The target is a bacterial acyl-CoA-binding protein.

Target sequence: MDIHQQFEQAQEQLNTLTTRPNNDMLLSLYSLFKQASEGDCTGTRPSAFSMAKFAKFTAWEKQAGRSAEECMEEYIDLVKRLVN

Starting binder sequence: MTKEERKQAARDLLQDVEDGEFGIFGSLGDLLDHMEASSKEVKLEDKKTGENLYELRELIYNHFSEEQRERPFNEESLEELANYLREIIAE

A model of the two together, with the target as the first chain:
């Protein structure tokens, strides 16, 4: 199974969780998904008072420069830990 | 925080709630913990904004009980937060 198929499978597995991952894990998964799918974070940083948008932007921004494949691998590994 | 700064901060947070962005926070307590951590990071680049963020966190913390802060977010608890933010904006 190639990495893109594993990445899609991991997304489906994440939806099967019955226990909510903590906030840091959710932000890590979000940022890896965004970097893998869309590349480096662009655009204007949200207001620091827009807590969710700011957290998401900040997490994505920290992934800058990483390749899609690197981010897919890490995303897959994190999901494996969460479902096992 | 001046009165107008408090209102603008509350508007920004309310917009976040209304846009359905809060999926990354499991509870009001999770949000408040994140606001505290974020205030420390923001202070490194903008001391005033970081201090104002902590002050908004304190207003919210003091308005809600421990039981309300620990409850998982749902439509009702998100609306309770939104209503308090609207009260701040209306002052």
């Amino acid at each position: 199974m190639d990495i893109h198929q594993q990445f899609e499978q991991a997304q489906e597995q994440l939806n099967t969780l019955t226990t909510r991952p903590n906030n840091d894990m959710l932000l890590s998964l979000y940022s890896l998904f965004k970097q893998a799918s869309e590349g480096d974070c662009t655009g204007t940083r949200p207001s620091a008072f827009s807590m969710a948008k700011f957290a998401k932007f900040t997490a994505w921004e920290k992934q800058a420069g990483r390749s899609a494949e690197e981010c897919m691998e890490e995303y897959i590994d994190l999901v494996k830990r969460l479902v096992n | 925080m001046t009165k107008e700064e408090r209102k603008q901060a509350a508007r920004d947070l309310l917009q976040d709630v209304e846009d359905g962005e809060f999926g990354i926070f499991g509870s009001l307590g999770d949000l408040l913990d994140h606001m505290e951590a974020s205030s420390k990071e923001v202070k490194l680049e903008d001391k005033k904004t970081g201090e104002n963020l902590y002050e908004l966190r304190e207003l919210i913390y003091n308005h809600f009980s421990e039981e309300q802060r620990e409850r998982p977010f749902n439509e009702e608890s998100l609306e309770e937060l939104a209503n308090y933010l609207r009260e701040i904006i209306a002052e």

Every structure and every effect on binding described here comes from computation rather than experiment.

What happens when a binder loop takes the swap S27N? Predicted binding is essentially unchanged. Neither serine nor asparagine makes steady contact with the target, so this exchange of polar side chains probably has little to act on. The starting design remains the parent sequence.

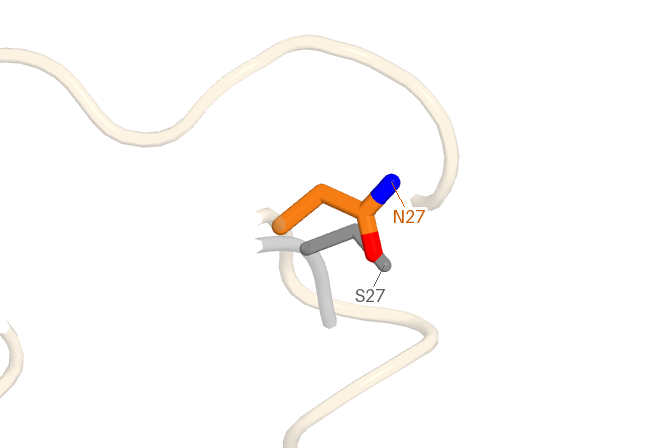
The S27N swap, with no target residue near enough to draw; close-ups show old side chains in gray, new ones in orange and target residues in blue. Only one of the repeated predictions is pictured each time, with dashes for its possible hydrogen bonds; the description keeps to bonds found in a majority of the models.

How does the binder fare with D16E, E21Q, L53I and L56R together? This variant underperforms badly in silico and has no reliable pose. In the parent sequence, first-helix Asp16 hydrogen-bonds to the backbone of target Met51 and Ala52, while loop residue Glu21 forms a salt bridge with target Lys56. In the third helix, Leu53 rests against target Phe49 and Met51, and Leu56 grazes Phe49. Lengthening Asp16 or neutralizing Glu21 could be costly, but the effects cannot be separated.

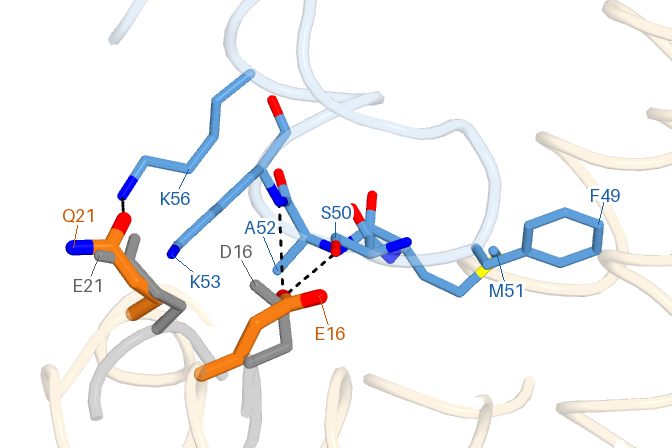
D16E and E21Q beside target Phe49, Ser50, Met51, Ala52, Lys53 and Lys56.

What about A9T alone, in the first helix? The modelled interface deteriorates sharply. Binder Ala9 lies against the ring of target Phe49, and with threonine the binder cannot be placed with confidence. A branched, polar side chain may fit poorly where a methyl group sufficed.

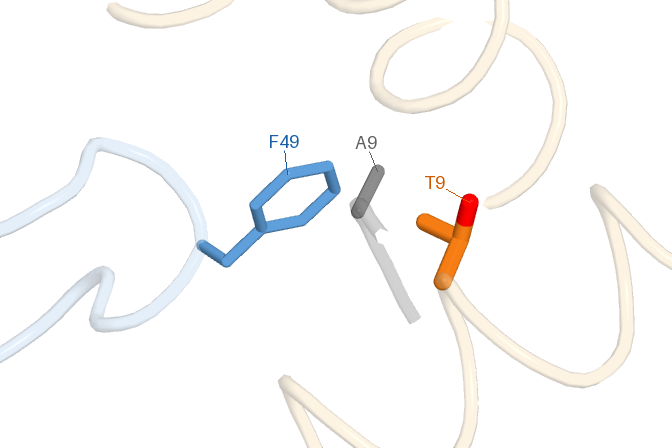
A9T beside target Phe49.

Where do E21S, F22Y, M35L and S38F lead? Predicted binding is far weaker, and the docking becomes uncertain. Serine cannot keep binder Glu21's salt bridge, and tyrosine adds a hydroxyl where Phe22 meets target Ala52. In the second helix, Met35 touches target Met51, while a bulky ring replaces Ser38, which only brushes Met51 and target Phe54. Any of these could contribute.

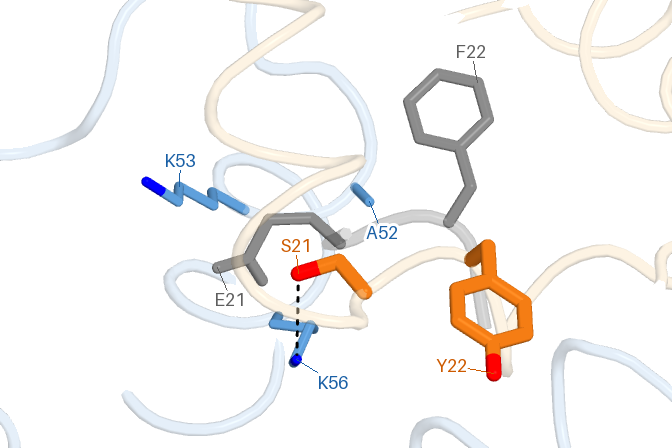
E21S and F22Y near target Ala52, Lys53 and Lys56.

What does the loop swap F25L do? It is predicted to impair binding severely, leaving no dependable pose. Binder Phe25 lies against target Met51 and Ala52, and its backbone hydrogen-bonds to target Arg20. Leucine is also hydrophobic, so the ring's size or flat shape seems to matter.

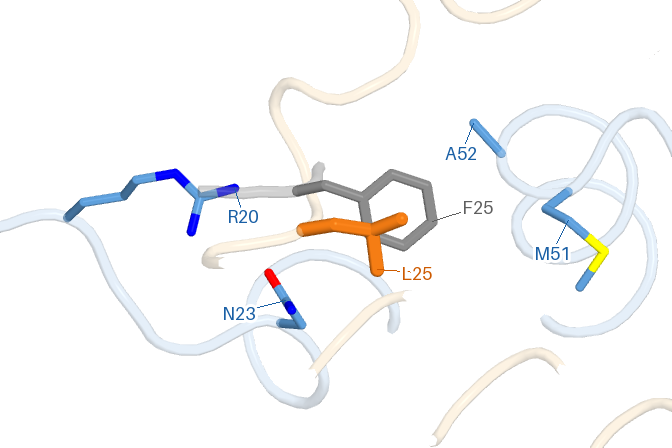
F25L with target Arg20, Asn23, Met51 and Ala52.

And if D16E comes with I24F, N52A and L53M? The predicted effect is strongly negative, with no trustworthy arrangement of the two chains. Besides altering Asp16 and Leu53, this variant enlarges binder Ile24, which nestles against target Leu27 and Ala52, and trims binder Asn52, which touches target Phe49. No single swap can be blamed.

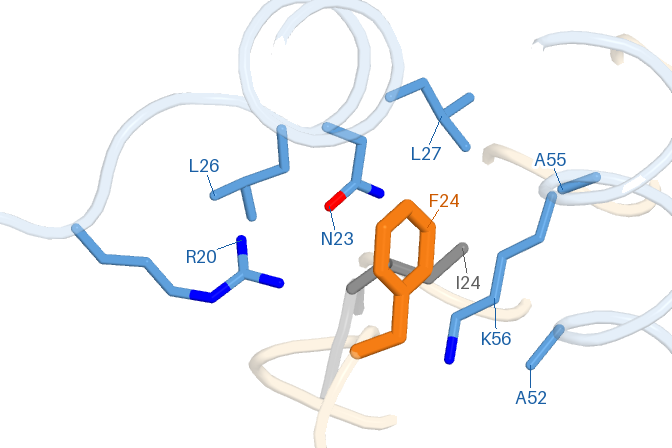
I24F among target Arg20, Asn23, Leu26, Leu27, Ala52, Ala55 and Lys56.

What comes of D12L, H34M, S38V and E70S? This variant outperforms the parent sequence in silico. In the first helix, Leu12 gives up aspartate's hydrogen bond to target Ser47 but stays against target Phe49. In the second, Met34 keeps histidine's contact with target Met51, and Val38 settles against Met51 and target Phe54, which serine hardly reached. Position 70 makes no steady contact either way. Elsewhere, binder Asp16 gains a salt bridge to target Lys53, while binder Leu13 eases away from Met51. Nonpolar side chains plausibly suit this greasy patch, though the credit belongs to the group. All four swaps enter the parent sequence.

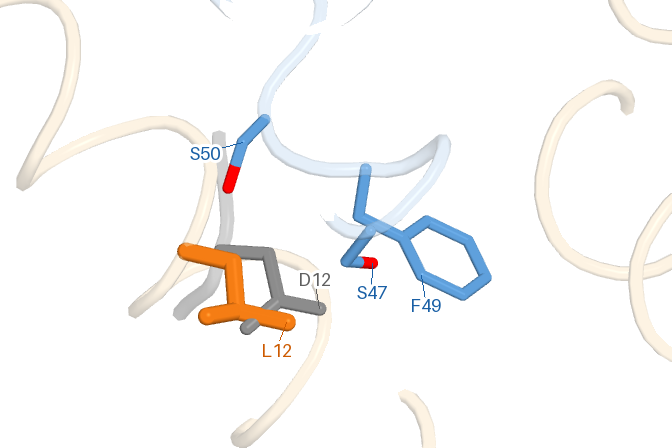
D12L beside target Ser47, Phe49 and Ser50.

How do L12F, I24M, M35S and V42A play out? The modelled interface deteriorates greatly. Binder Phe12 reaches target Ser47 as well as Phe49, while Met24 gains target Leu26 and loses Ala52. Ser35 still meets target Met51, and second-helix position 42 still only skims target Ala48. Binder Asp16, though unchanged, loses its packing against target Ala52 and Lys53 and its hydrogen bond to the Lys53 backbone, which may outweigh the new contacts.

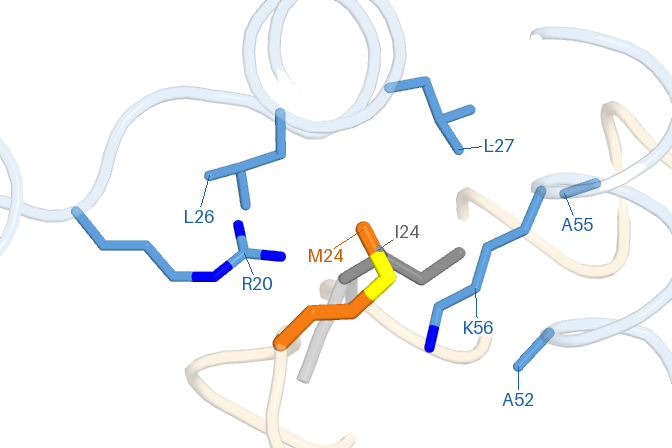
I24M among target Arg20, Leu26, Leu27, Ala52, Ala55 and Lys56.

What follows from A9S, Q15N, D16E and L56I? Predicted binding is much weaker. Binder Ser9 still touches target Phe49, Ile56 still grazes it, and Asn15 loses glutamine's faint contact with target Lys53. Glu16 shifts toward target Phe49 and Ser50, abandoning aspartate's hydrogen bonds to the backbone of Met51 through Lys53 and its salt bridge. The salt bridges from binder Asp19 to target Lys53 and from Glu21 to target Lys56 vanish too. Glutamate may be too long for this site, although it is never tested alone.

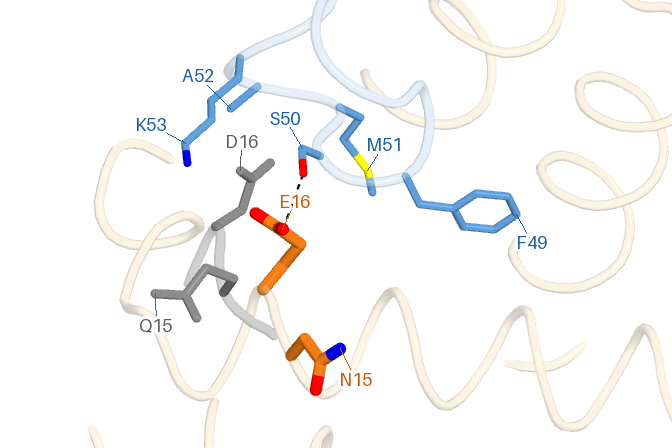
D16E and Q15N beside target Phe49, Ser50, Met51, Ala52 and Lys53.

What does G23D do in the binder's loop? The predicted effect is positive. Asp23 keeps glycine's backbone hydrogen bond to target Arg20 and adds a salt bridge to target Lys56. The gain probably comes from pairing opposite charges while preserving the backbone contact. G23D joins the parent sequence.

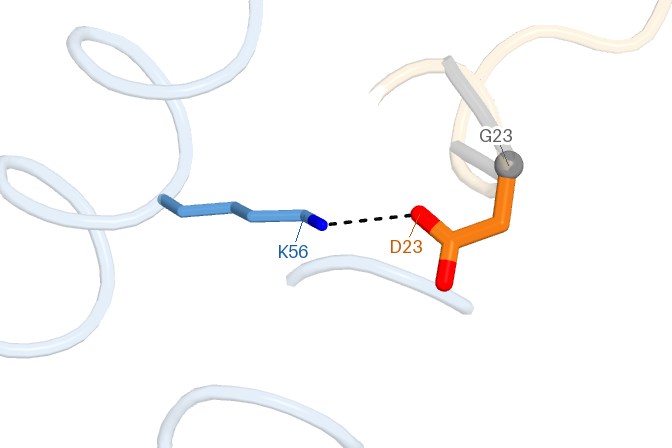
G23D beside target Lys56.

How does L13F fare in the first helix? The variant underperforms by a wide margin in silico. Binder Leu13 only lightly touches target Phe49 and Met51, whereas phenylalanine presses against Met51. Meanwhile, binder Leu53 loses Met51, Ile24 loses target Ala52, and Asp16 loses its hydrogen bond to the target Lys53 backbone. The new contact seems to come at the expense of the surrounding fit.

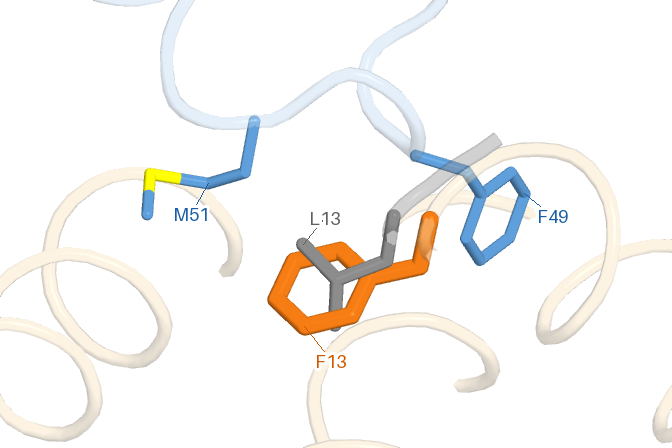
L13F beside target Phe49 and Met51.

What if the same exchange is made in the third helix, as L53F? The swap is predicted to impair binding heavily, and no convincing pose emerges. Binder Leu53 touches both target Phe49 and Met51, and a rigid ring may not suit the space that leucine fills.

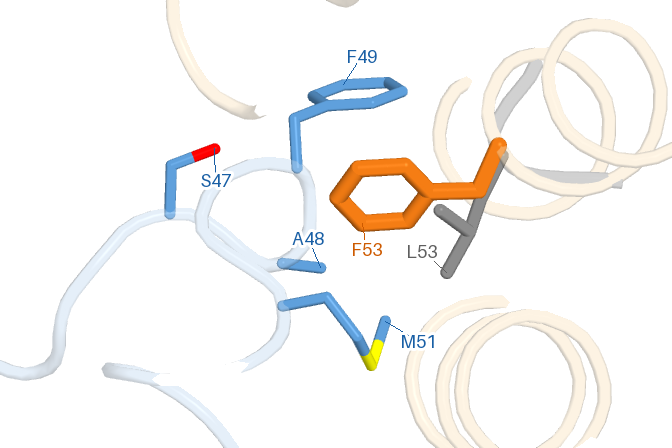
L53F laid onto the parent sequence's pose, with target Ser47, Ala48, Phe49 and Met51.

What happens with L12A, F22H, I24V and L53Q? The modelled interface deteriorates drastically, and the binder's placement is unresolved. These swaps shrink binder Leu12, against target Phe49, and Ile24, against target Leu27, Ala52 and Lys56. They also put polar groups where Phe22 meets Ala52 and where Leu53 meets Phe49 and target Met51. Lost hydrophobic contact is a plausible shared cause.

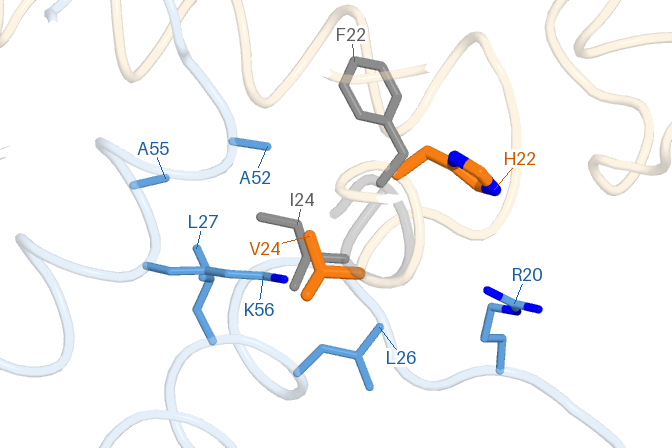
I24V and F22H near target Arg20, Leu26, Leu27, Ala52, Ala55 and Lys56.

And with L12M, D16V, F25V and L53M? Predicted binding is far weaker, again without a credible pose. Valine's side chain can make neither binder Asp16's hydrogen bonds nor its salt bridge, and it covers less than the Phe25 ring beside target Ala52. Both leucines against target Phe49 also become more flexible. The result fits the earlier F25L outcome but isolates no cause.

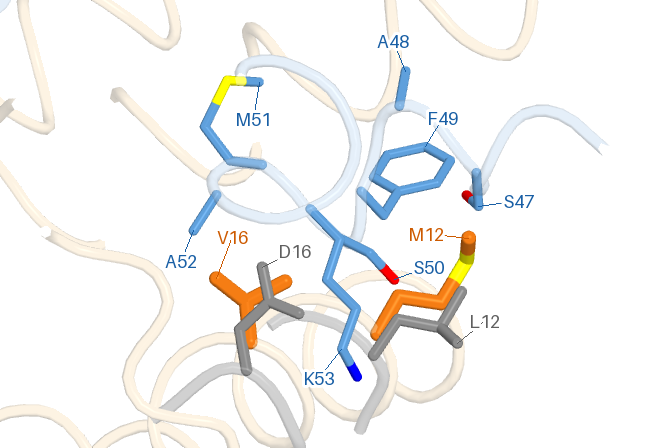
D16V and L12M laid onto the parent sequence's pose, with target Ser47, Ala48, Phe49, Ser50, Met51, Ala52 and Lys53.

What about a smaller residue at position 13, through L13V? The predicted effect is strongly negative. Like phenylalanine, valine gains contact with target Met51 while binder Asp16 loses its hydrogen bond to the target Lys53 backbone. Asp16 also slips off target Ala52, and Asp19 stops packing against Lys53. Since both larger and smaller residues do poorly, leucine's shape may help position its neighbors.

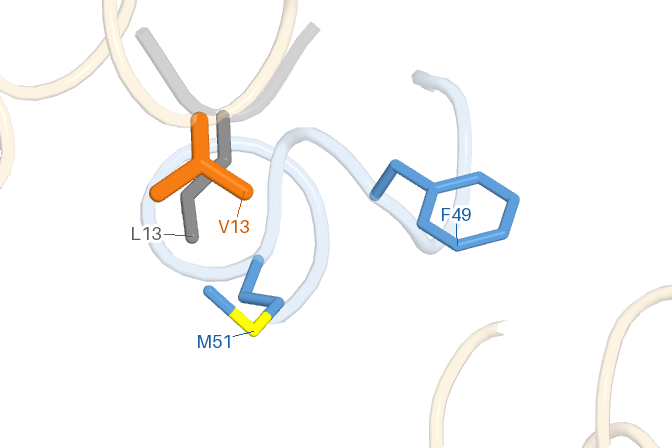
L13V beside target Phe49 and Met51.

What does the loop swap F22M bring? The modelled interface improves. Binder Phe22 rested on target Ala52, whereas methionine scarcely reaches it, and binder Ile24 loses its Ala52 contact too. The contacts do not explain this gain. F22M is carried forward.

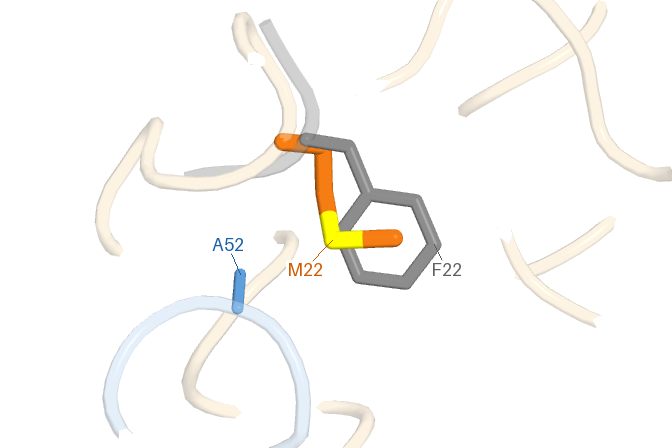
F22M beside target Ala52.

The best design overall carries D12L, F22M, G23D, H34M, S38V and E70S. It has a confidently modelled interface and far outperforms the starting design in silico.

Final binder sequence: MTKEERKQAARLLLQDVEDGEMDIFGSLGDLLDMMEAVSKEVKLEDKKTGENLYELRELIYNHFSEEQRSRPFNEESLEELANYLREIIAE

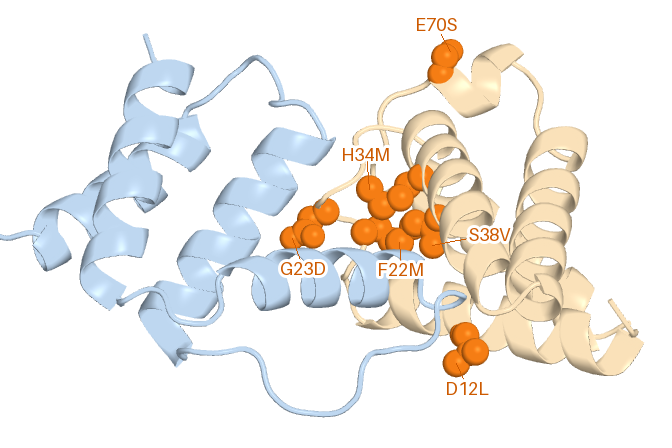
The final complex, with the target in pale blue, the binder in pale orange and side chains that differ from the start as orange spheres.

What, then, does this target want? The predictions favor a closely fitted, largely nonpolar surface around target Phe49, Met51 and Phe54. Binder Ala9, Leu12, Thr49, Asn52 and Leu53 meet Phe49. Binder Leu31, Met34, Met35, Val38 and Leu53 surround Met51, with Val38 also reaching Phe54. Of these, Leu12, Met34 and Val38 are supported only as part of a group.

The predictions also favor acidic side chains facing the target's lysines: binder Asp16 and Asp19 for Lys53, and Glu21 and Asp23 for Lys56. The short Asp16 additionally hydrogen-bonds to the target backbone. In the binder's loop, the preferred pattern is methionine at 22, isoleucine at 24 against target Leu27, and phenylalanine at 25 against target Ala52, with backbone hydrogen bonds to target Arg20.

The clearest swaps to avoid are A9T, L13F, L13V, F25L and L53F, each predicted to weaken binding greatly by itself. Every variant that replaces Asp16 or Ile24 also fares poorly, though always alongside other swaps. Across these models, a new contact tends not to pay when it disturbs the fit around Asp16.